# Fitting a minibinder to a RES domain-containing protein

This site on a RES domain-containing protein from Pseudomonadota mixes exposed aromatic and aliphatic side chains with charged ones. A binder must cover the greasy patches while compensating polar groups for the water they lose.

Target sequence: MLLWRLAGVDYAQVFDGGYGLRFNGRWNTIGHPVTYCATSPALCVLEKLVHIEDPSLLPDLVMIQYEGPDDLGMDIVAIEDLPDGWQRQEGMTQGLGDRWHEARPSPLLKVPSALLPLAQSPDRTIVINHTHPDTTKIALKGLWPFTLDSRLF

Starting binder sequence: QFKYKIYSKKEVFRFMHIFRSLFFKYGYPSVSKAFADKESAFFKELRKYMDEDAIDHIFVYLLDR

Folding the sequences together gives this model.
């Protein structure tokens, strides 16, 4: 399976979940080494756009492609299992992510994208647990320098 | 092993404000260029406001986000 990440060039080859150790995400609290990926590079671009506070502070970006075995363990949160308004309830989604991370049932958690919350869409966020032993089966497959089109700002 | 200083959302916002002000003062073409030389005048001035743990947080915030 393919996983995609858009990150600053200095972190293009860093795969240790260091962001989740330092910052909350939608599906983690601080202290949980996780990496956020997407099922497509287009979703990576959309996720980056909504987190840009100041476009002048953007680093030089790289689009990153990971590959894992097709049978790599994955837990799934379906949008139908989430309460209405879940996108505004980060404490609840963080609780789900932290429980998954701490129990370590799988290296991957597939979750709805808050930007594309459509059950019929193939677009998903994938969270990677860096404490799971099977996470080492995920390999870097490709790296491409990437520039956000200026018309996106 | 995972011993990083934790900062509140308000503290990160303040650090980002300081970083942005100095980044524009020194006129770097990109954040990557600003971080390339830790002995630059930019970093020397930045260290007057932020310790190494705060600088590390902003580095991760900008580059791994």
């Amino acid at each position: 399976m393919l996983l995609w990440r858009l990150a600053g060039v200095d972190y293009a080859q860093v795969f240790d979940g260091g962001y989740g150790l330092r910052f909350n995400g939608r599906w983690n609290t601080i202290g949980h080494p996780v990496t956020y990926c997407a099922t497509s590079p287009a979703l990576c671009v959309l996720e980056k756009l909504v987190h840009i506070e100041d476009p002048s502070l953007l680093p030089d970006l790289v689009m990153i492609q990971y590959e894992g075995p097709d049978d790599l363990g994955m837990d799934i949160v379906a949008i139908e299992d989430l309460p209405d308004g879940w996108q505004r309830q980060e404490g609840m989604t963080q609780g789900l992510g932290d429980r998954w991370h701490e129990a370590r049932p799988s290296p991957l958690l597939k979750v709805p994208s808050a930007l594309l919350p459509l059950a019929q869409s193939p677009d998903r966020t994938i969270v990677i647990n860096h404490t799971h032993p099977d996470t080492t089966k995920i390999a870097l497959k490709g790296l491409w320098p990437f520039t956000l089109d200026s018309r996106l700002f | 092993q995972f011993k990083y200083k934790i900062y509140s959302k308000k503290e990160v916002f303040r650090f980002m404000h300081i970083f942005r002000s100095l980044f524009f003062k020194y006129g770097y073409p990109s954040v990557s260029k600003a971080f390339a030389d830790k002995e630059s005048a930019f970093f020397k001035e930045l260290r007057k406001y932020m310790d190494e743990d705060a600088i590390d947080h902003i580095f991760v915030y900008l580059l791994d986000r």

All structures and outcomes here are computed predictions, plausible but untested by experiment. Each step is compared with the baseline, the best design so far, and its changes carry forward only if it becomes the new baseline. Residues belong to the binder unless marked as the target's.

## Step 1

Problem: Is Phe19Trp/Tyr61Trp an upgrade?

Solution: No, a predicted downgrade. In the baseline, Phe19 touches target Leu57, while Tyr61 meets target Phe23 and hydrogen-bonds to target Glu53. The variant cannot be placed reliably; either larger ring might crowd the interface.

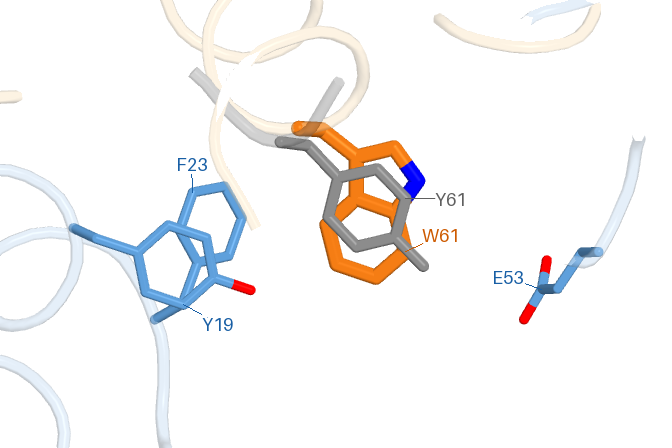
Tyr61Trp, with the old side chain gray, the new one orange, and target Tyr19, Phe23 and Glu53 blue. Dashes in these pictures mark polar contacts in a single prediction; the description keeps to bonds found in a majority of the models.

## Step 2

Problem: Is the Val60Glu variant predicted to be the better binder?

Solution: No, predicted worse. Val60, in helix 4, nestles among target Tyr11, Tyr19, Arg22 and Phe23. Glutamate leaves the binding geometry uncertain, plausibly because burying a charge among aromatic rings is costly.

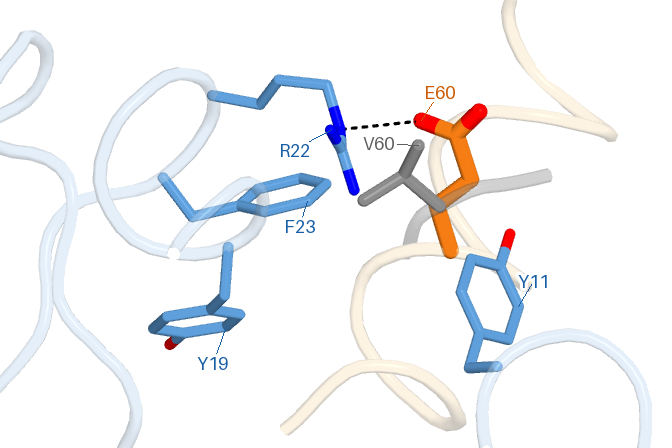
Val60Glu with target Tyr11, Tyr19, Arg22 and Phe23.

## Step 3

Problem: How does Phe23Ser affect recognition of the target?

Solution: Predicted recognition suffers. The binder's Phe23, in helix 1, helps cover target Leu57. Small, polar serine probably cannot provide that cover, and no dependable arrangement emerges.

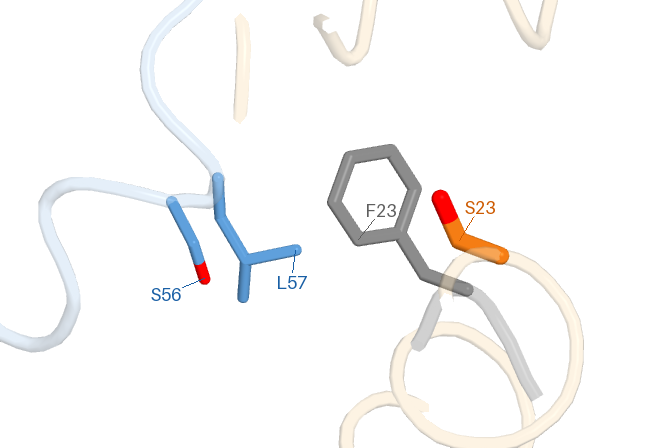
Phe23Ser with target Ser56 and Leu57.

## Step 4

Problem: Is Phe59Trp an upgrade?

Solution: Yes, a predicted upgrade, and the new baseline. Both rings lie against target Asp10 and Tyr11, but the broader indole may cover them better. Elsewhere, Leu63 gains contact with target Gly8, and Ser32 loses its hydrogen bond to the target's Asp60 backbone.

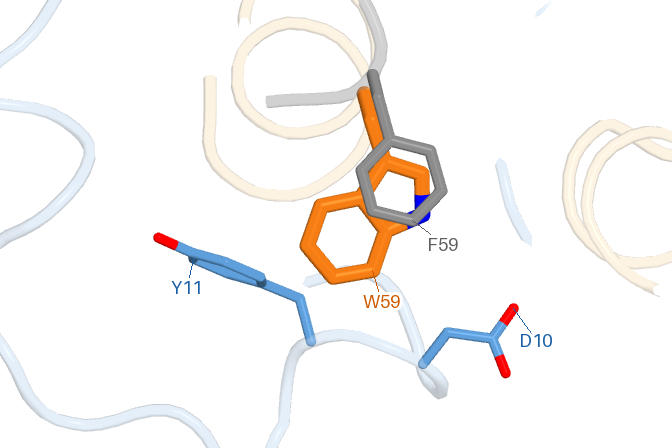
Phe59Trp with target Asp10 and Tyr11.

## Step 5

Problem: Is the Leu62Glu variant predicted to bind better?

Solution: No, predicted far worse. Leu62, in helix 4, only grazes target Leu57 and Pro59, yet with glutamate the complex becomes uncertain. A charge may be poorly tolerated beside this nonpolar patch, or may disturb the binder's own packing.

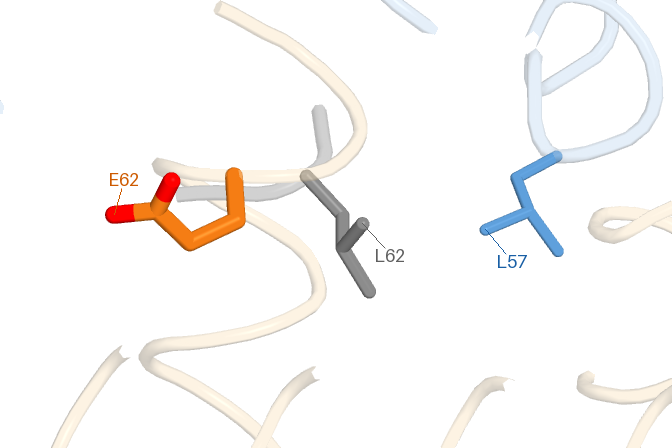
Leu62Glu with target Leu57.

## Step 6

Problem: What does Met16Tyr/Phe24His do to recognition?

Solution: Predicted recognition improves, and both helix 1 changes enter the baseline. Where methionine merely brushes target Leu57, Tyr16 rests against it and hydrogen-bonds to target Glu53. His24 replaces simple contact with target Ser56 by hydrogen bonds to target Asp54 and Ser56. Polar rings seem to suit this acidic edge, though neither change is tested alone.

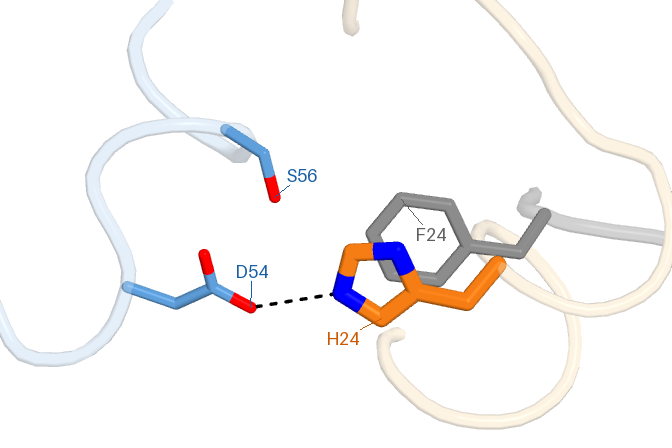
Phe24His with target Asp54 and Ser56.

## Step 7

Problem: Is Gln1Ile an upgrade?

Solution: No, a large predicted downgrade. Neither N-terminal residue makes lasting contact with the target. Leu63 loses contact with target Asp10, but that hardly explains so large a drop.

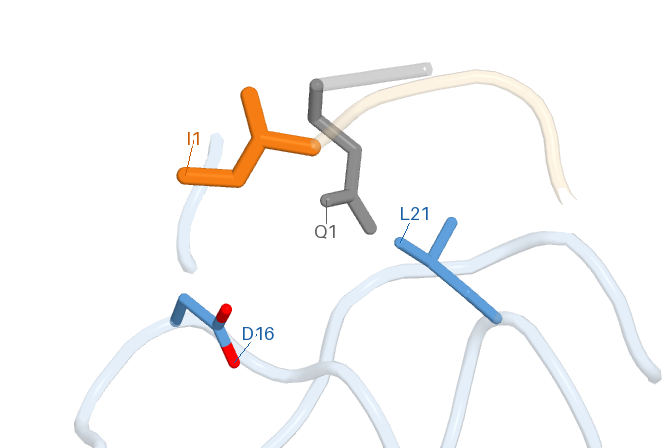
Gln1Ile with target Asp16 and Leu21.

## Step 8

Problem: Is the Arg20Ser/His57Leu variant predicted to be the better binder?

Solution: No, predicted worse. Serine gives up Arg20's salt bridge to target Asp54 and scarcely reaches target Leu57. At binder position 57, leucine keeps histidine's contacts with target Arg22 and Phe23. The lost bridge is the likelier cause, although the pairing leaves this open.

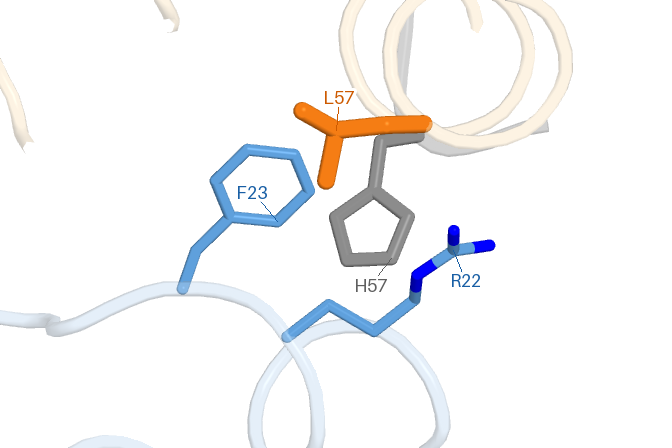
His57Leu with target Arg22 and Phe23.

## Step 9

Problem: How does Leu63Thr affect recognition?

Solution: Recognition is predicted to suffer. Threonine keeps the backbone hydrogen bond with target Gly8 but loses leucine's packing against target Gly8 and Asp10, suggesting it fills the space less well. Among other shifts, Tyr61 trades its hydrogen bond to target Glu53 for contacts with target His51.

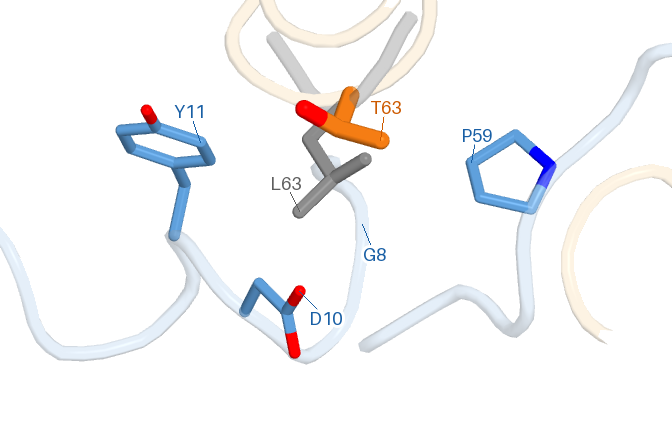
Leu63Thr with target Gly8, Asp10, Tyr11 and Pro59.

## Step 10

Problem: Is Phe2Lys an upgrade?

Solution: Yes, a predicted upgrade that joins the baseline. Phenylalanine has no stable target partner here, while lysine skims target Leu21, and neighbouring Gln1 gains a hydrogen bond to the target's Gly31 backbone. The benefit may come indirectly from repositioning the loop.

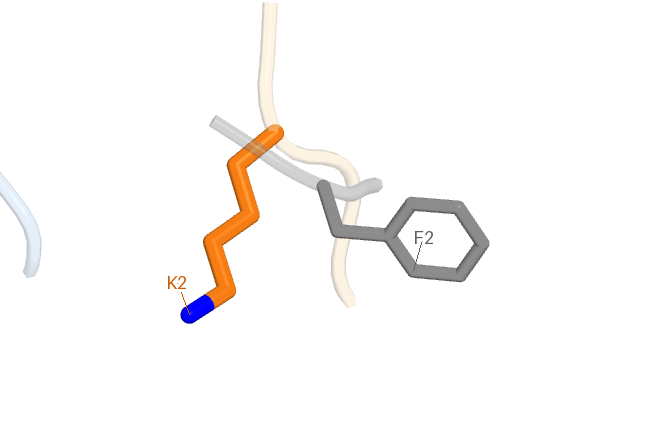
Phe2Lys, with no target residue near enough to draw.

## Step 11

Problem: Is the Tyr4Gln/Phe19Trp variant predicted to bind better?

Solution: No, predicted far worse. Baseline Tyr4 lies against target Leu21 and Arg22, hydrogen-bonding to the latter, while Phe19 touches target Leu57. The variant has no trustworthy placement. Phe19Trp also appears in step 1, but never alone, so its share of the loss is unknown.

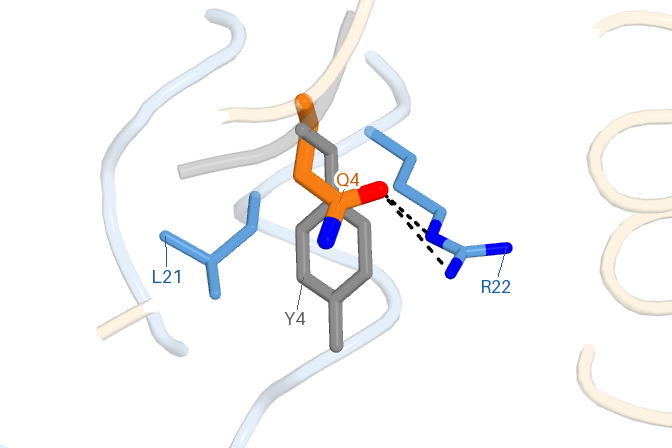
Tyr4Gln with target Leu21 and Arg22.

## Step 12

Problem: What does Asp64Tyr do to recognition?

Solution: Predicted recognition suffers greatly. Tyrosine reaches target Val14 and hydrogen-bonds to target Asp16 and the backbone of target Gly17 and Gly18. However, aspartate's salt bridge to target Arg5 disappears, and Val60 loses contact with target Tyr11. The added contacts apparently cannot repay these losses.

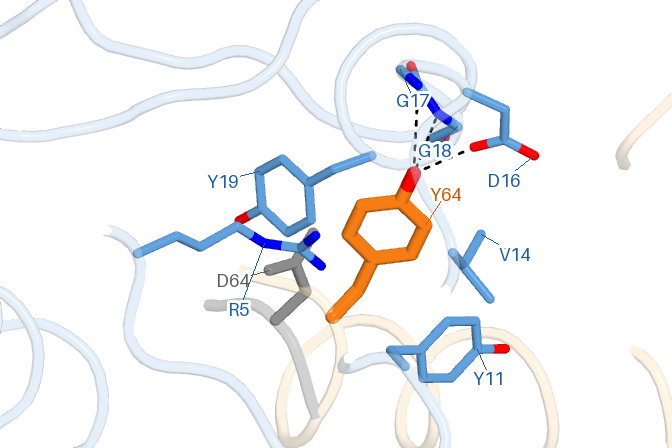
Asp64Tyr with target Arg5, Tyr11, Val14 and Asp16 through Tyr19.

## Step 13

Problem: Is Leu63Phe an upgrade?

Solution: No, a predicted downgrade. Phenylalanine keeps all of leucine's partners, and only Gln1's hydrogen bond to target Gly31 disappears, so the contacts explain little. Taken with threonine's result, this suggests that leucine's size and shape fit best.

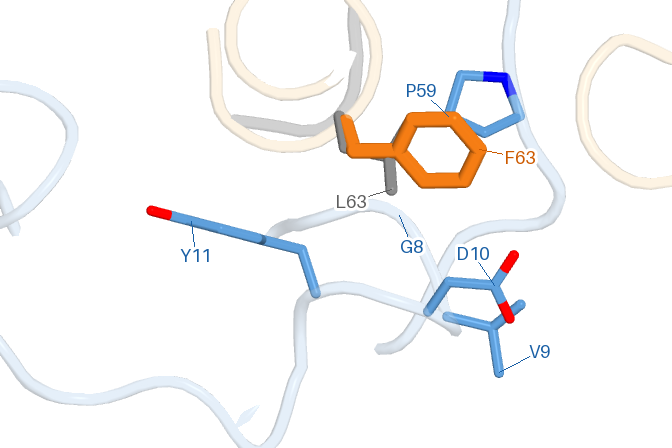
Leu63Phe with target Gly8, Val9, Asp10, Tyr11 and Pro59.

## Step 14

Problem: Is the Arg20Ile/Val60Glu variant predicted to be the better binder?

Solution: No, predicted far worse. Isoleucine cannot reproduce Arg20's salt bridge to target Asp54, and glutamate again replaces a valine surrounded by target rings. Both may contribute, but the variant's placement is too uncertain to show how.

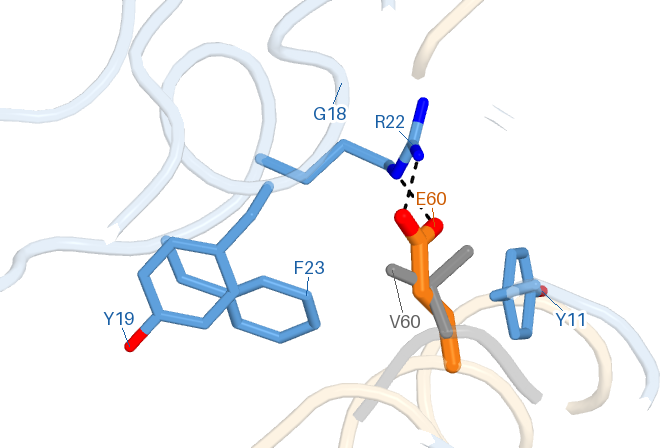
Val60Glu with target Tyr11, Gly18, Tyr19, Arg22 and Phe23.

## Step 15

Problem: How does Lys2Met/Ile6Val affect recognition?

Solution: Predicted recognition looks essentially the same, so the baseline stays. Methionine brushes target Leu21 as lysine does, and valine preserves isoleucine's contact with target Ile30. These loop positions seem tolerant, even though Gln1 loses its hydrogen bond to target Gly31.

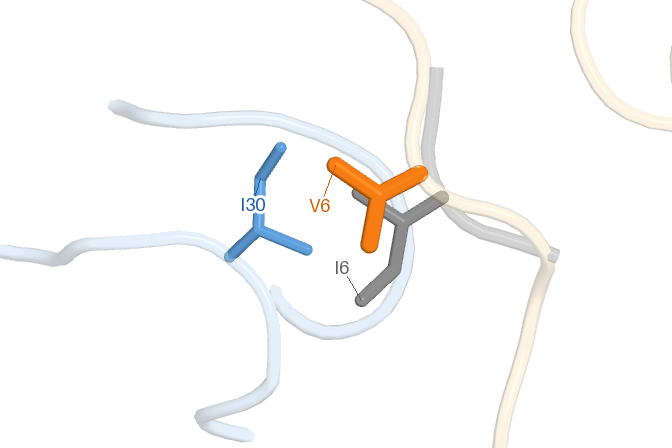
Ile6Val with target Ile30.

## Step 16

Problem: Is Lys48Glu/Asp64Tyr an upgrade?

Solution: No, a large predicted downgrade. Binder position 48, in helix 3, has no persistent target contact with either charge. Tyr64 again exchanges the salt bridge to target Arg5 for hydrogen bonds, and step 12 shows that this change alone suffices for a large loss.

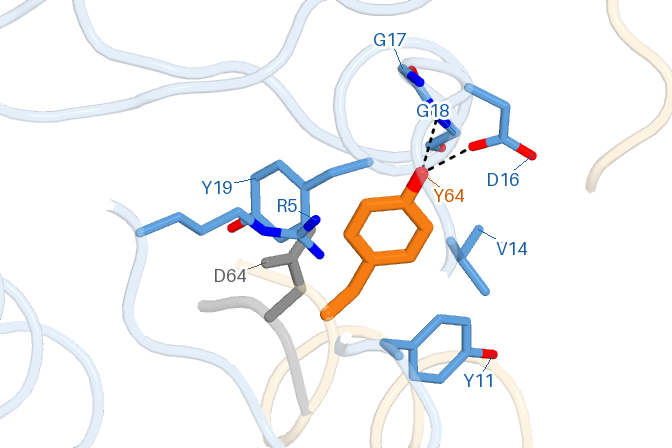
Asp64Tyr with target Arg5, Tyr11, Val14 and Asp16 through Tyr19.

## Step 17

Problem: Is the Gln1Phe/Val31Ile variant predicted to bind better?

Solution: Yes, predicted better, and it becomes the baseline. Phe1 gives up glutamine's hydrogen bond to target Gly31 and settles against target Leu21, Pro33, His130 and Thr131. In helix 2, Ile31 keeps valine's contact with target Leu57 and also reaches target Pro59. Either gain could outweigh Arg65's lost hydrogen bond to the target's His51 backbone.

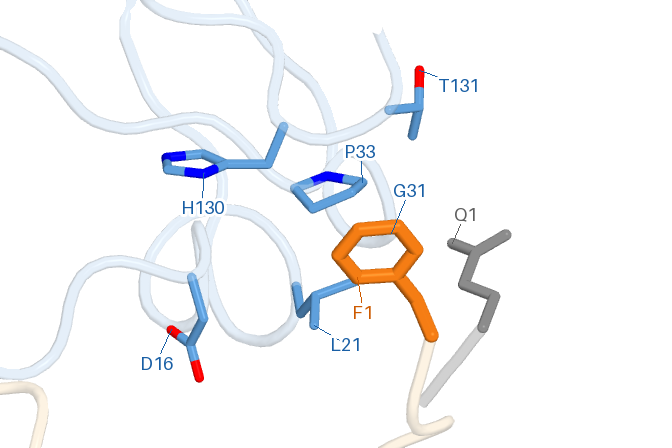
Gln1Phe with target Leu21, Gly31, Pro33, His130 and Thr131.

## Step 18

Problem: What does Phe1Met do to recognition?

Solution: Predicted recognition suffers. Of the ring's partners, methionine retains only target Leu21, and Ile31 loses contact with target Pro59. Since isoleucine also fares poorly at position 1, ring shape probably matters more than greasiness alone.

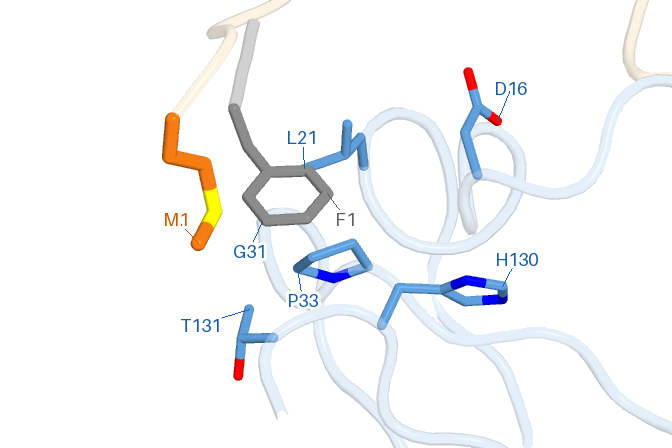
Phe1Met with target Leu21, Gly31, Pro33, His130 and Thr131.

## What this target wants from a binder

The best design comes from step 17 and carries Gln1Phe/Phe2Lys/Met16Tyr/Phe24His/Val31Ile/Phe59Trp. It is predicted to be far better than the start, with a confidently modelled interface.

Final binder sequence: FKKYKIYSKKEVFRFYHIFRSLFHKYGYPSISKAFADKESAFFKELRKYMDEDAIDHIWVYLLDR

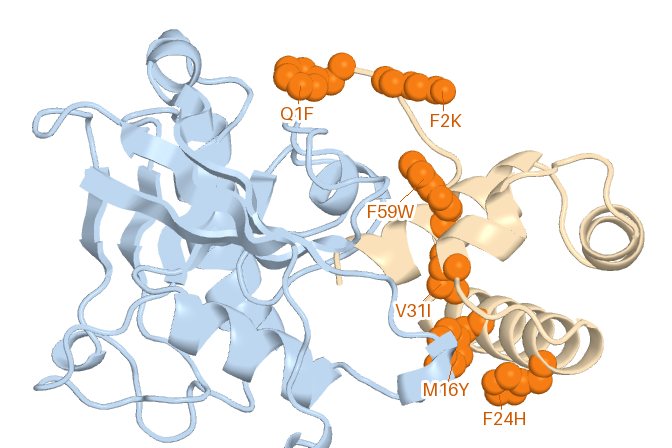
The final complex, with the target pale blue, the binder pale orange, and side chains that differ from the start as orange spheres.

Along helix 4, the predictions favor a broad ring at 59, compact nonpolar valine at 60 and leucine at 63, all around target Tyr11. Asp64 pairs with target Arg5, while Asp56, never varied, pairs with target Arg22.

Around target Leu57, they favor nonpolar cover from the binder's Phe19, Phe23, Ile31 and Leu62. Beside it, Tyr16, Arg20 and His24 offer hydrogen bonds and a positive charge to the target's polar stretch from Glu53 to Ser56. In the N-terminal loop, they favor rings at 1 and 4 against target Leu21, with some freedom at 2 and 6.

The predictions disfavor glutamate at 60 or 62, serine at 23, threonine or phenylalanine at 63, and trading the salt bridge at 64 for a bulky ring, even one that touches more of the target.